Student: The target is a GNAT family acetyltransferase from Paenibacillus, possibly just one domain: MYSFRDSNQKDFDDIAAFTKDRTESFYMFPKGRFPVESKQLYEVSLTRLMPTVIEFDQQVVGYSNFYDLVEGEYCWLGNVIIHRDFRGKGAGKYLMEVMITKAREELKVKQLQLVCHNTNTKALFMYYKLGFEPFDIKLAKDYNNEDVAGIKMRTSLSKD

The starting minibinder is: DDDDPKLLQKIQEALLEIYQKIKAILKDEKGGDFEVRKEKRKVLKMLKDLLKKYIEEVIKEEKKKEKK

Folding the sequences together gives this model.
């Protein structure tokens, strides 16, 4: 059964090891170095809001945070990272539901926003299933300096 | 989650086509912000329609699996 809690510094050793895949590391931490460094993730978390982990059987299996809060309007969901062995097993959905609830009830924003790269199709469909819809597009570069699109998606956090 | 590999490939190809339209819009400096926003809205509608089509196919495939 999944549970959630605030992150601590030691968690980032676990989170940094969630993937050895260059492409997945880019999707999860676009501005980070590869291989993912625990120290870099931790330092970024100090600039973010509500850094949160999810656990399964006391194992850290997911992580996310918020950034760029516009009070009463919106914030951005960042660094959505799922342990590679827990993808397709409800961990992503659970994490997103936790973060949606926190954005609605703790940060009290009307909308939660995120960027999903066009090449990350599984995440794009997961976000859409969860009620996120595309609202804008930006040009970005991947880790090979090749053009990709950042798809801005958002969901309304109005009451049920 | 249990996506058909051929369905996923078709959707990825369609996303690539949408991306090429996005790239053209964002690198082309013709017209002002209004024209760019207008073209973005068209591409965003295409993307939403593709996502709706994907979800419809996933639901259809799940119903086939539930015939037991």
């Amino acid at each position: 059964m999944y549970s959630f809690r605030d992150s601590n510094q030691k968690d980032f050793d676990d989170i940094a090891a969630f993937t050895k895949d260059r492409t997945e590391s880019f999707y999860m931490f676009p501005k980070g170095r590869f291989p993912v460094e625990s120290k870099q993730l931790y330092e970024v978390s100090l600039t973010r809001l509500m850094p949160t982990v999810i656990e399964f059987d006391q194992q850290v299996v997911g992580y996310s945070n918020f950034y760029d809060l516009v009070e009463g309007e919106y914030c951005w969901l960042g660094n959505v990272i799922i342990h590679r062995d827990f993808r397709g097993k409800g961990a992503g959905k659970y994490l997103m539901e936790v973060m949606i609830t926190k954005a609605r009830e703790e940060l009290k924003v009307k909308q939660l926003q995120l960027v999903c790269h066009n090449t990350n199709t599984k995440a794009l469909f997961m976000y859409y299933k969860l009620g996120f819809e595309p609202f804008d597009i930006k040009l970005a570069k991947d880790y090979n300096n090749e053009d990709v699109a950042g798809i801005k998606m958002r969901t309304s956090l109005s009451k049920d | 989650d249990d996506d058909d590999p051929k369905l996923l490939q078709k959707i990825q190809e369609a996303l690539l086509e949408i991306y090429q339209k996005i790239k053209a819009i964002l690198k082309d400096e013709k017209g002002g912000d209004f024209e760019v926003r207008k073209e973005k809205r068209k591409v965003l509608k295409m993307l939403k329609d593709l996502l709706k089509k994907y979800i419809e196919e996933v639901i259809k495939e799940e119903k086939k699996k539930e015939k037991k």

Where do they meet?

Tutor: The binder's two helices lie against a helical stretch of the target, including T121, L124, F125, Y128 and K129, and strands bearing P134 to L139 and D147 to I151. Positions up to 68 refer to the binder, higher ones to the target. All structures and binding effects here are computed, not measured. Each mutant is built on, and compared with, the best design so far, the incumbent.

Student: What about K to N at position 23, K to M at 48 and L to V at 51?

Tutor: The modelled interface deteriorates sharply, leaving no reliable pose. L51 sits among target L124, F125, Y128 and P134, which valine may be too short to reach. K48 also touches P134, so the cause is uncertain.

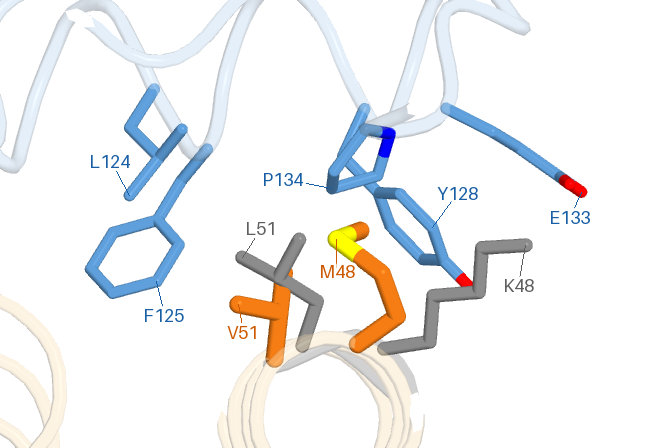
L to V at 51 and K to M at 48, overlaid on the earlier pose near target L124, F125, Y128 and P134, with old side chains gray, new ones orange and target residues blue. Dashes in these pictures mark polar contacts in a single prediction; only those that persist from model to model count as bonds in the text.

Student: And D to T at position 1, K to R at 40 and L to W at 51?

Tutor: Computed binding plunges, and the placement is unclear. Tryptophan may crowd L51's hydrophobic niche, while arginine may disturb K40's salt bridge to target D136 and hydrogen bond to the I137 backbone.

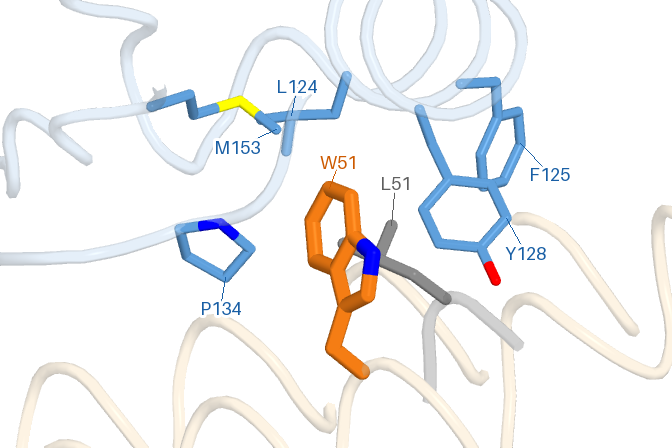
L to W at 51, near target L124, F125, Y128, P134 and M153.

Student: L to N at position 26, K to L at 40 and Y to L at 54?

Tutor: This mutant is predicted to bind far worse, with no trustworthy pose. Leucine cannot make K40's polar bonds. The other edits replace side chains resting on target K138, L139 and F125, and could matter too.

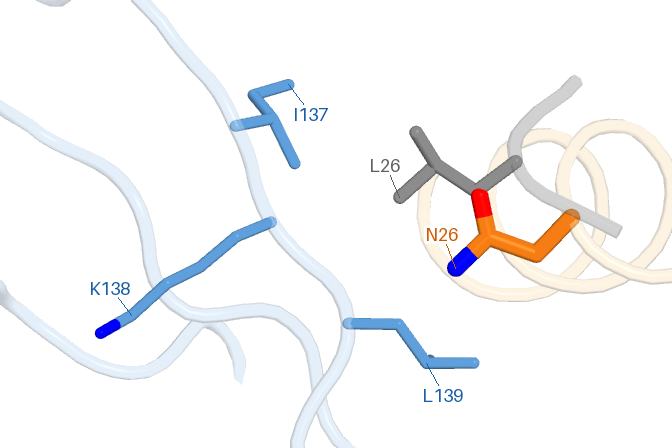
L to N at 26, beside target I137, K138 and L139.

Student: D to Q at position 1 with K to M at 40?

Tutor: The modelled interaction gets much weaker, again without a dependable pose. D1 has no stable contact, so suspicion falls on K40: methionine has similar reach but lacks its charged, hydrogen-bonding tip.

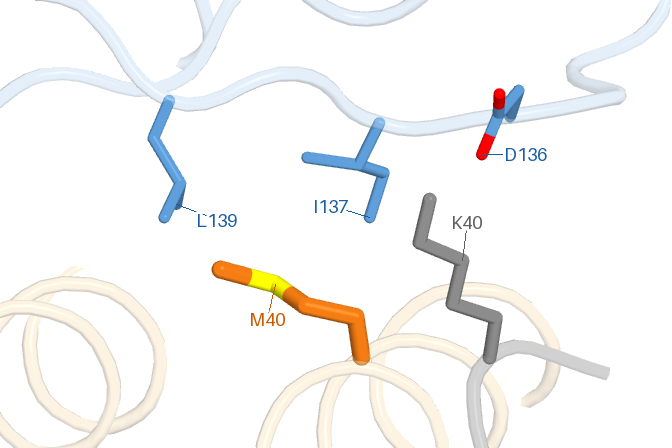
K to M at 40, beside target D136, I137 and L139.

Student: I to E at position 22 with K to Y at 48?

Tutor: Computed binding drops steeply, and the pose is in doubt. Glutamate may be unwelcome against nonpolar target I137 and A149, or tyrosine too bulky beside P134. The starting design remains the incumbent.

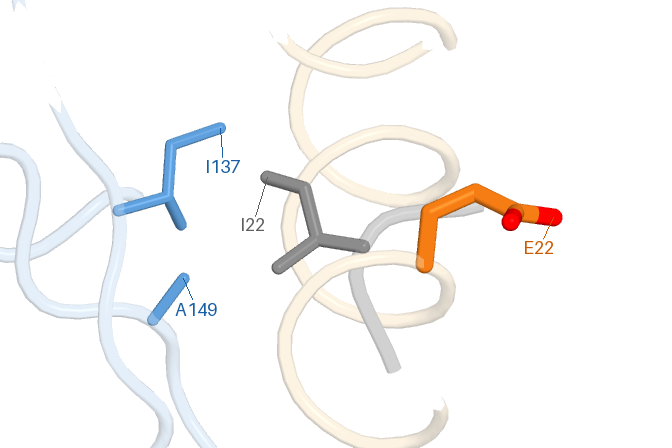
I to E at 22, overlaid on the earlier pose near target I137 and A149.

Student: Y to F at position 19 with V to D at 58?

Tutor: The modelled interface improves, and both edits carry forward. F19 gives up tyrosine's hydrogen bond to the target D147 backbone but keeps its packing and adds L139. Where valine only grazed target K129, D58 forms a salt bridge and touches F125. Binder D3 also pairs with K129, so charge matching plausibly helps.

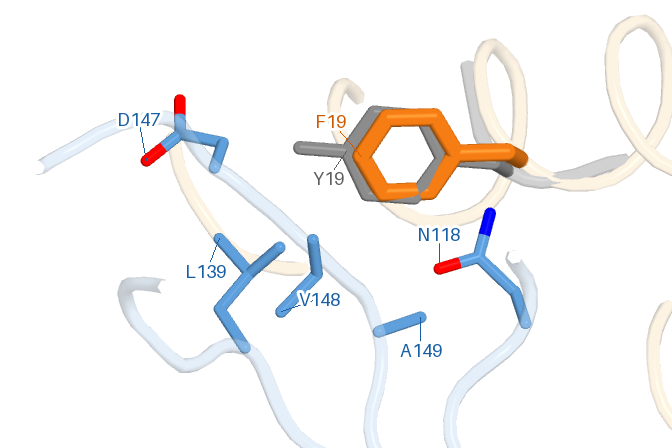
Y to F at 19, among target N118, L139, D147, V148 and A149.

Student: L to Y at position 47 with Y to W at 54?

Tutor: The modelled interaction gets far weaker. Y47 keeps target I151 but loses P134, W54 still meets F125, and D3's salt bridge disappears. The larger side chains may displace the binder.

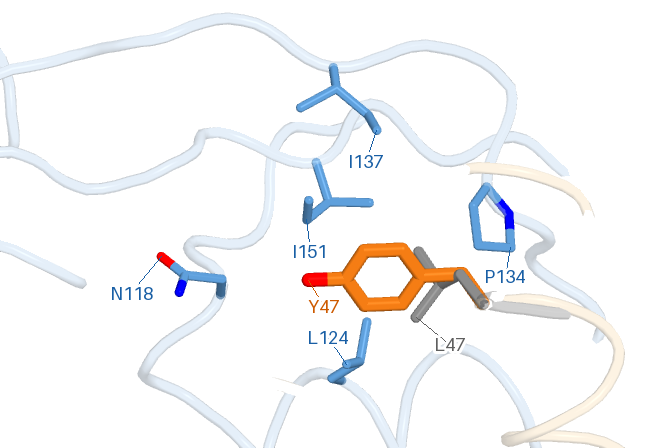
L to Y at 47, near target L124, P134, I137 and I151.

Student: I to T at position 22 with K to F at 23?

Tutor: Computed binding goes up, making this the incumbent. T22 lets go of target I137 and A149, but F23 spreads across L139, D147, V148 and A149, where lysine touched only D147. F19 now reaches I137 and I151. The added aromatic packing probably outweighs the loss.

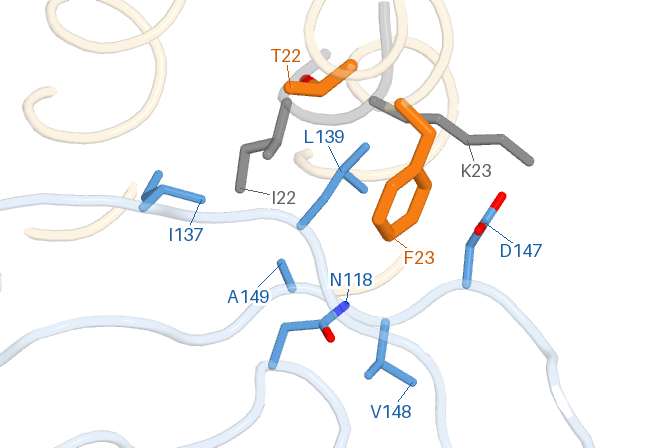
K to F at 23 and I to T at 22, near target I137, L139, D147, V148 and A149.

Student: T to L at position 22, L to V at 44 and K to Q at 48?

Tutor: The mutant is predicted to bind better, and all three stay. L22 brushes target I137 and L139, V44 preserves the packing along P134 to I137, and Q48 adds a hydrogen bond to the P134 backbone, a possible source of the gain. K40 loses its salt bridge yet keeps its backbone bond, suggesting the bridge is dispensable.

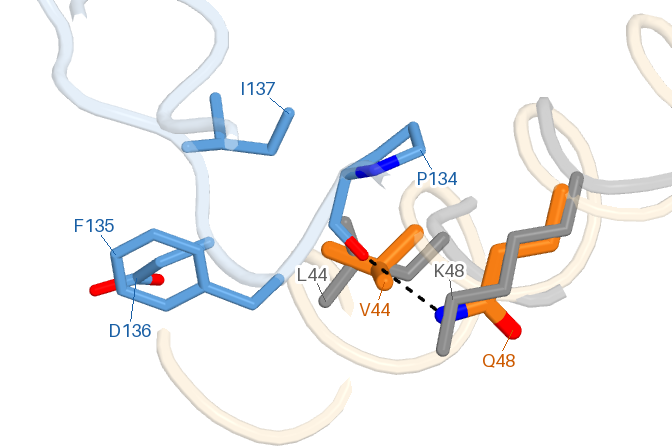
L to V at 44 and K to Q at 48, along target P134 to I137.

Student: K to M at position 40 with L to Y at 47?

Tutor: The modelled interface deteriorates severely, with no credible pose. Methionine cannot supply the hydrogen bond to target I137, and tyrosine may fit poorly between P134 and I151. Both edits appear in earlier setbacks, though never alone.

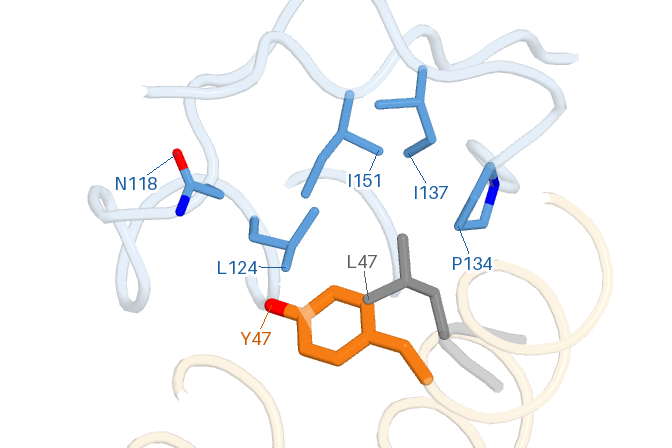
L to Y at 47, overlaid on the earlier pose near target P134, I137 and I151.

Student: D to V at position 3, Q to E at 12 and L to V at 15?

Tutor: Computed binding holds about level, so the incumbent stays. V3 keeps target F125 without the K129 salt bridge, and E12 still touches T121. V15 loses T121 and only skims N118 and L124. These losses seem tolerable or offset.

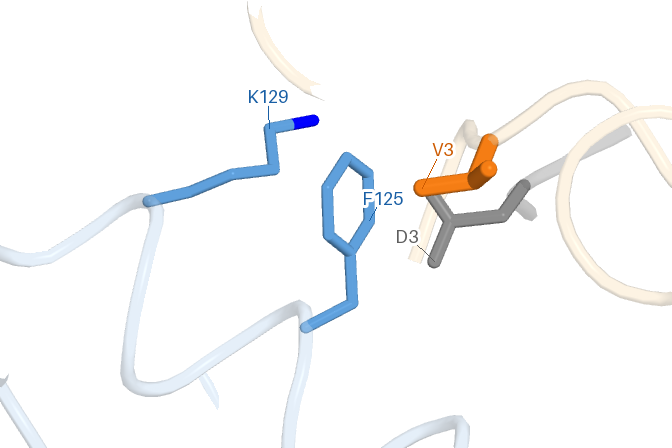
D to V at 3, beside target F125 and K129.

Student: D to E at position 2, I to H at 55 and K to E at 64?

Tutor: The modelled interaction gets stronger, giving a new incumbent. The longer E2 settles against target G88, H55 keeps Y128 and K129 but leaves F125, and position 64 stays clear of the target. These contacts don't readily explain the gain.

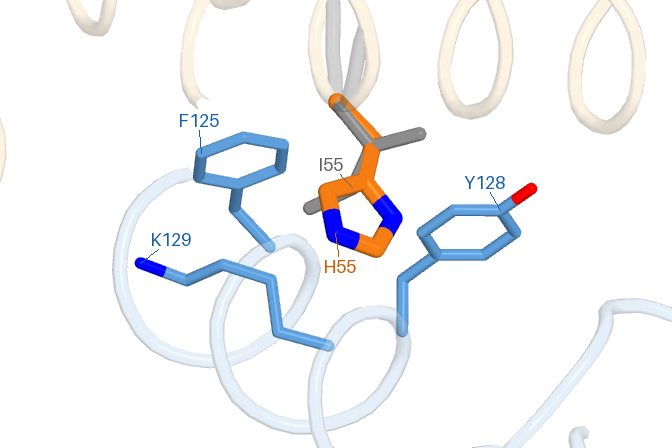
I to H at 55, beside target F125, Y128 and K129.

Student: I to F at position 11 with Y to F at 54?

Tutor: This one is predicted to bind worse. F11 adds target L124 to T121 and F125, but binder L51 loses L124 and L7 loses F125. Position 54 still only grazes F125. Perhaps the ring at 11 crowds its neighbours.

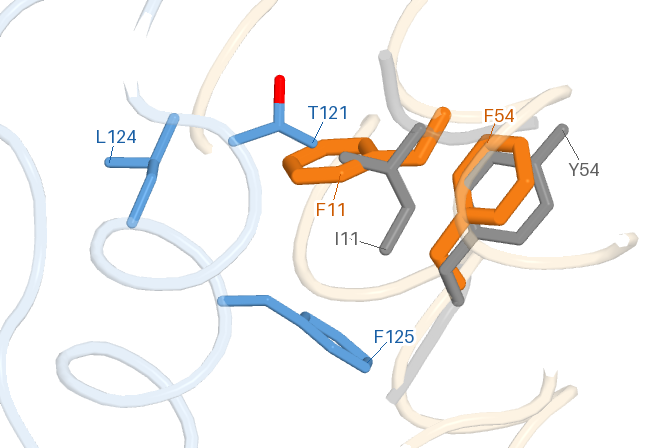
I to F at 11 and Y to F at 54, near target T121, L124 and F125.

Student: D to V at position 3, L to M at 8 and Y to F at 54?

Tutor: The modelled interface is essentially unchanged, and the incumbent stands. M8 adds target T121 and F54 leans more firmly on F125, while position 3 loses its salt bridge. F54 seems tolerated, which points toward F11 in the previous decline.

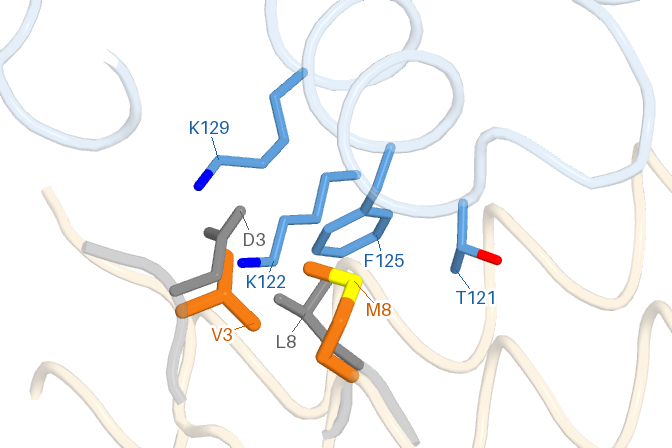
L to M at 8 and D to V at 3, near target T121, K122, F125 and K129.

Student: F to I at position 19, F to M at 23 and D to E at 58?

Tutor: Computed binding goes down. M23 retains the old contacts and adds target L139, and E58 preserves the K129 salt bridge. I19, however, no longer reaches I137 or I151, making that lost ring the likeliest cause.

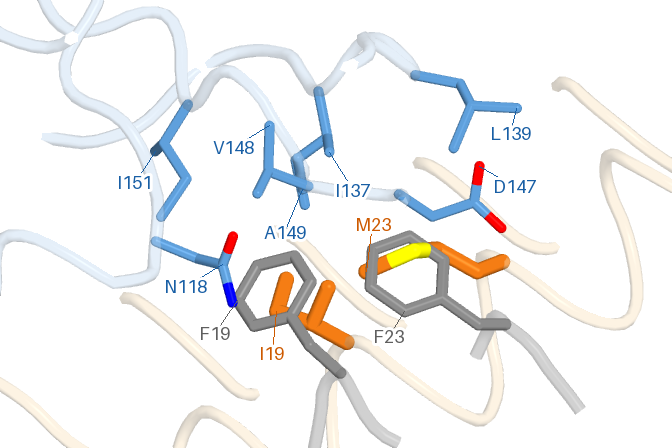
F to M at 23 and F to I at 19, near target N118, I137, L139, A149 and I151.

Student: F to W at position 23, K to Y at 27 and L to E at 47?

Tutor: The modelled interaction gets weaker, although W23 adds target L139 and Y27 hydrogen-bonds to D147. E47 still touches P134 and I151, but placing a charge against those nonpolar residues may outweigh the new contacts.

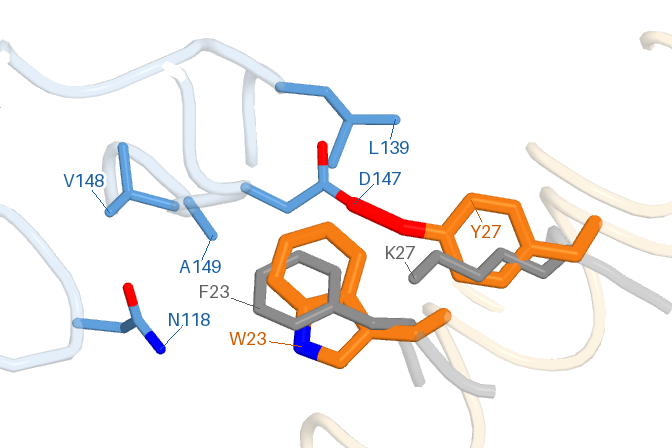
F to W at 23 and K to Y at 27, near target L139, D147, V148 and A149.

Student: Which design is best overall?

Tutor: The incumbent that gained E2, H55 and E64. It is predicted to bind far better than the start, with a confidently modelled interface: DEDDPKLLQKIQEALLEIFQKLFAILKDEKGGDFEVRKEKRKVVKMLQDLLKKYHEEDIKEEKEKEKK

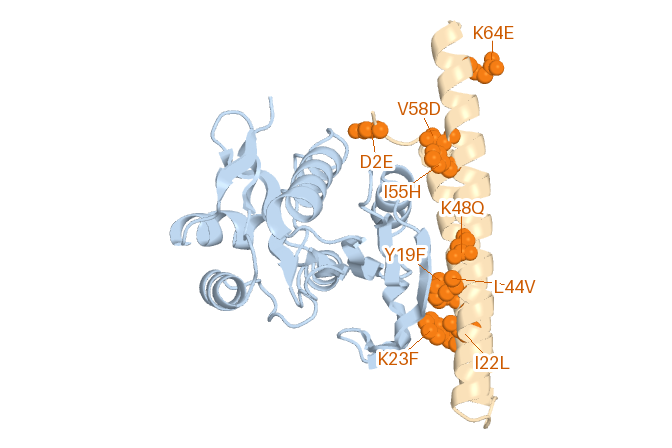
The final complex, with the target pale blue, the binder pale orange and side chains that differ from the start as orange spheres.

Student: So what does this target want?

Tutor: The predictions favor a hydrophobic core with polar anchors, though grouped edits leave individual credit uncertain. They favor phenylalanines at binder positions 19 and 23 over the target's strands around A149, and medium aliphatic side chains at 11, 44, 47 and 51 against its F125 helix and P134 strand. K40 and Q48 supply hydrogen bonds to that strand's backbone, while an acid at 58 complements target K129.

They argue against replacing K40, removing the ring at 19, resizing L51, putting bulky rings at 11 or 47, and placing acids at 22 or 47.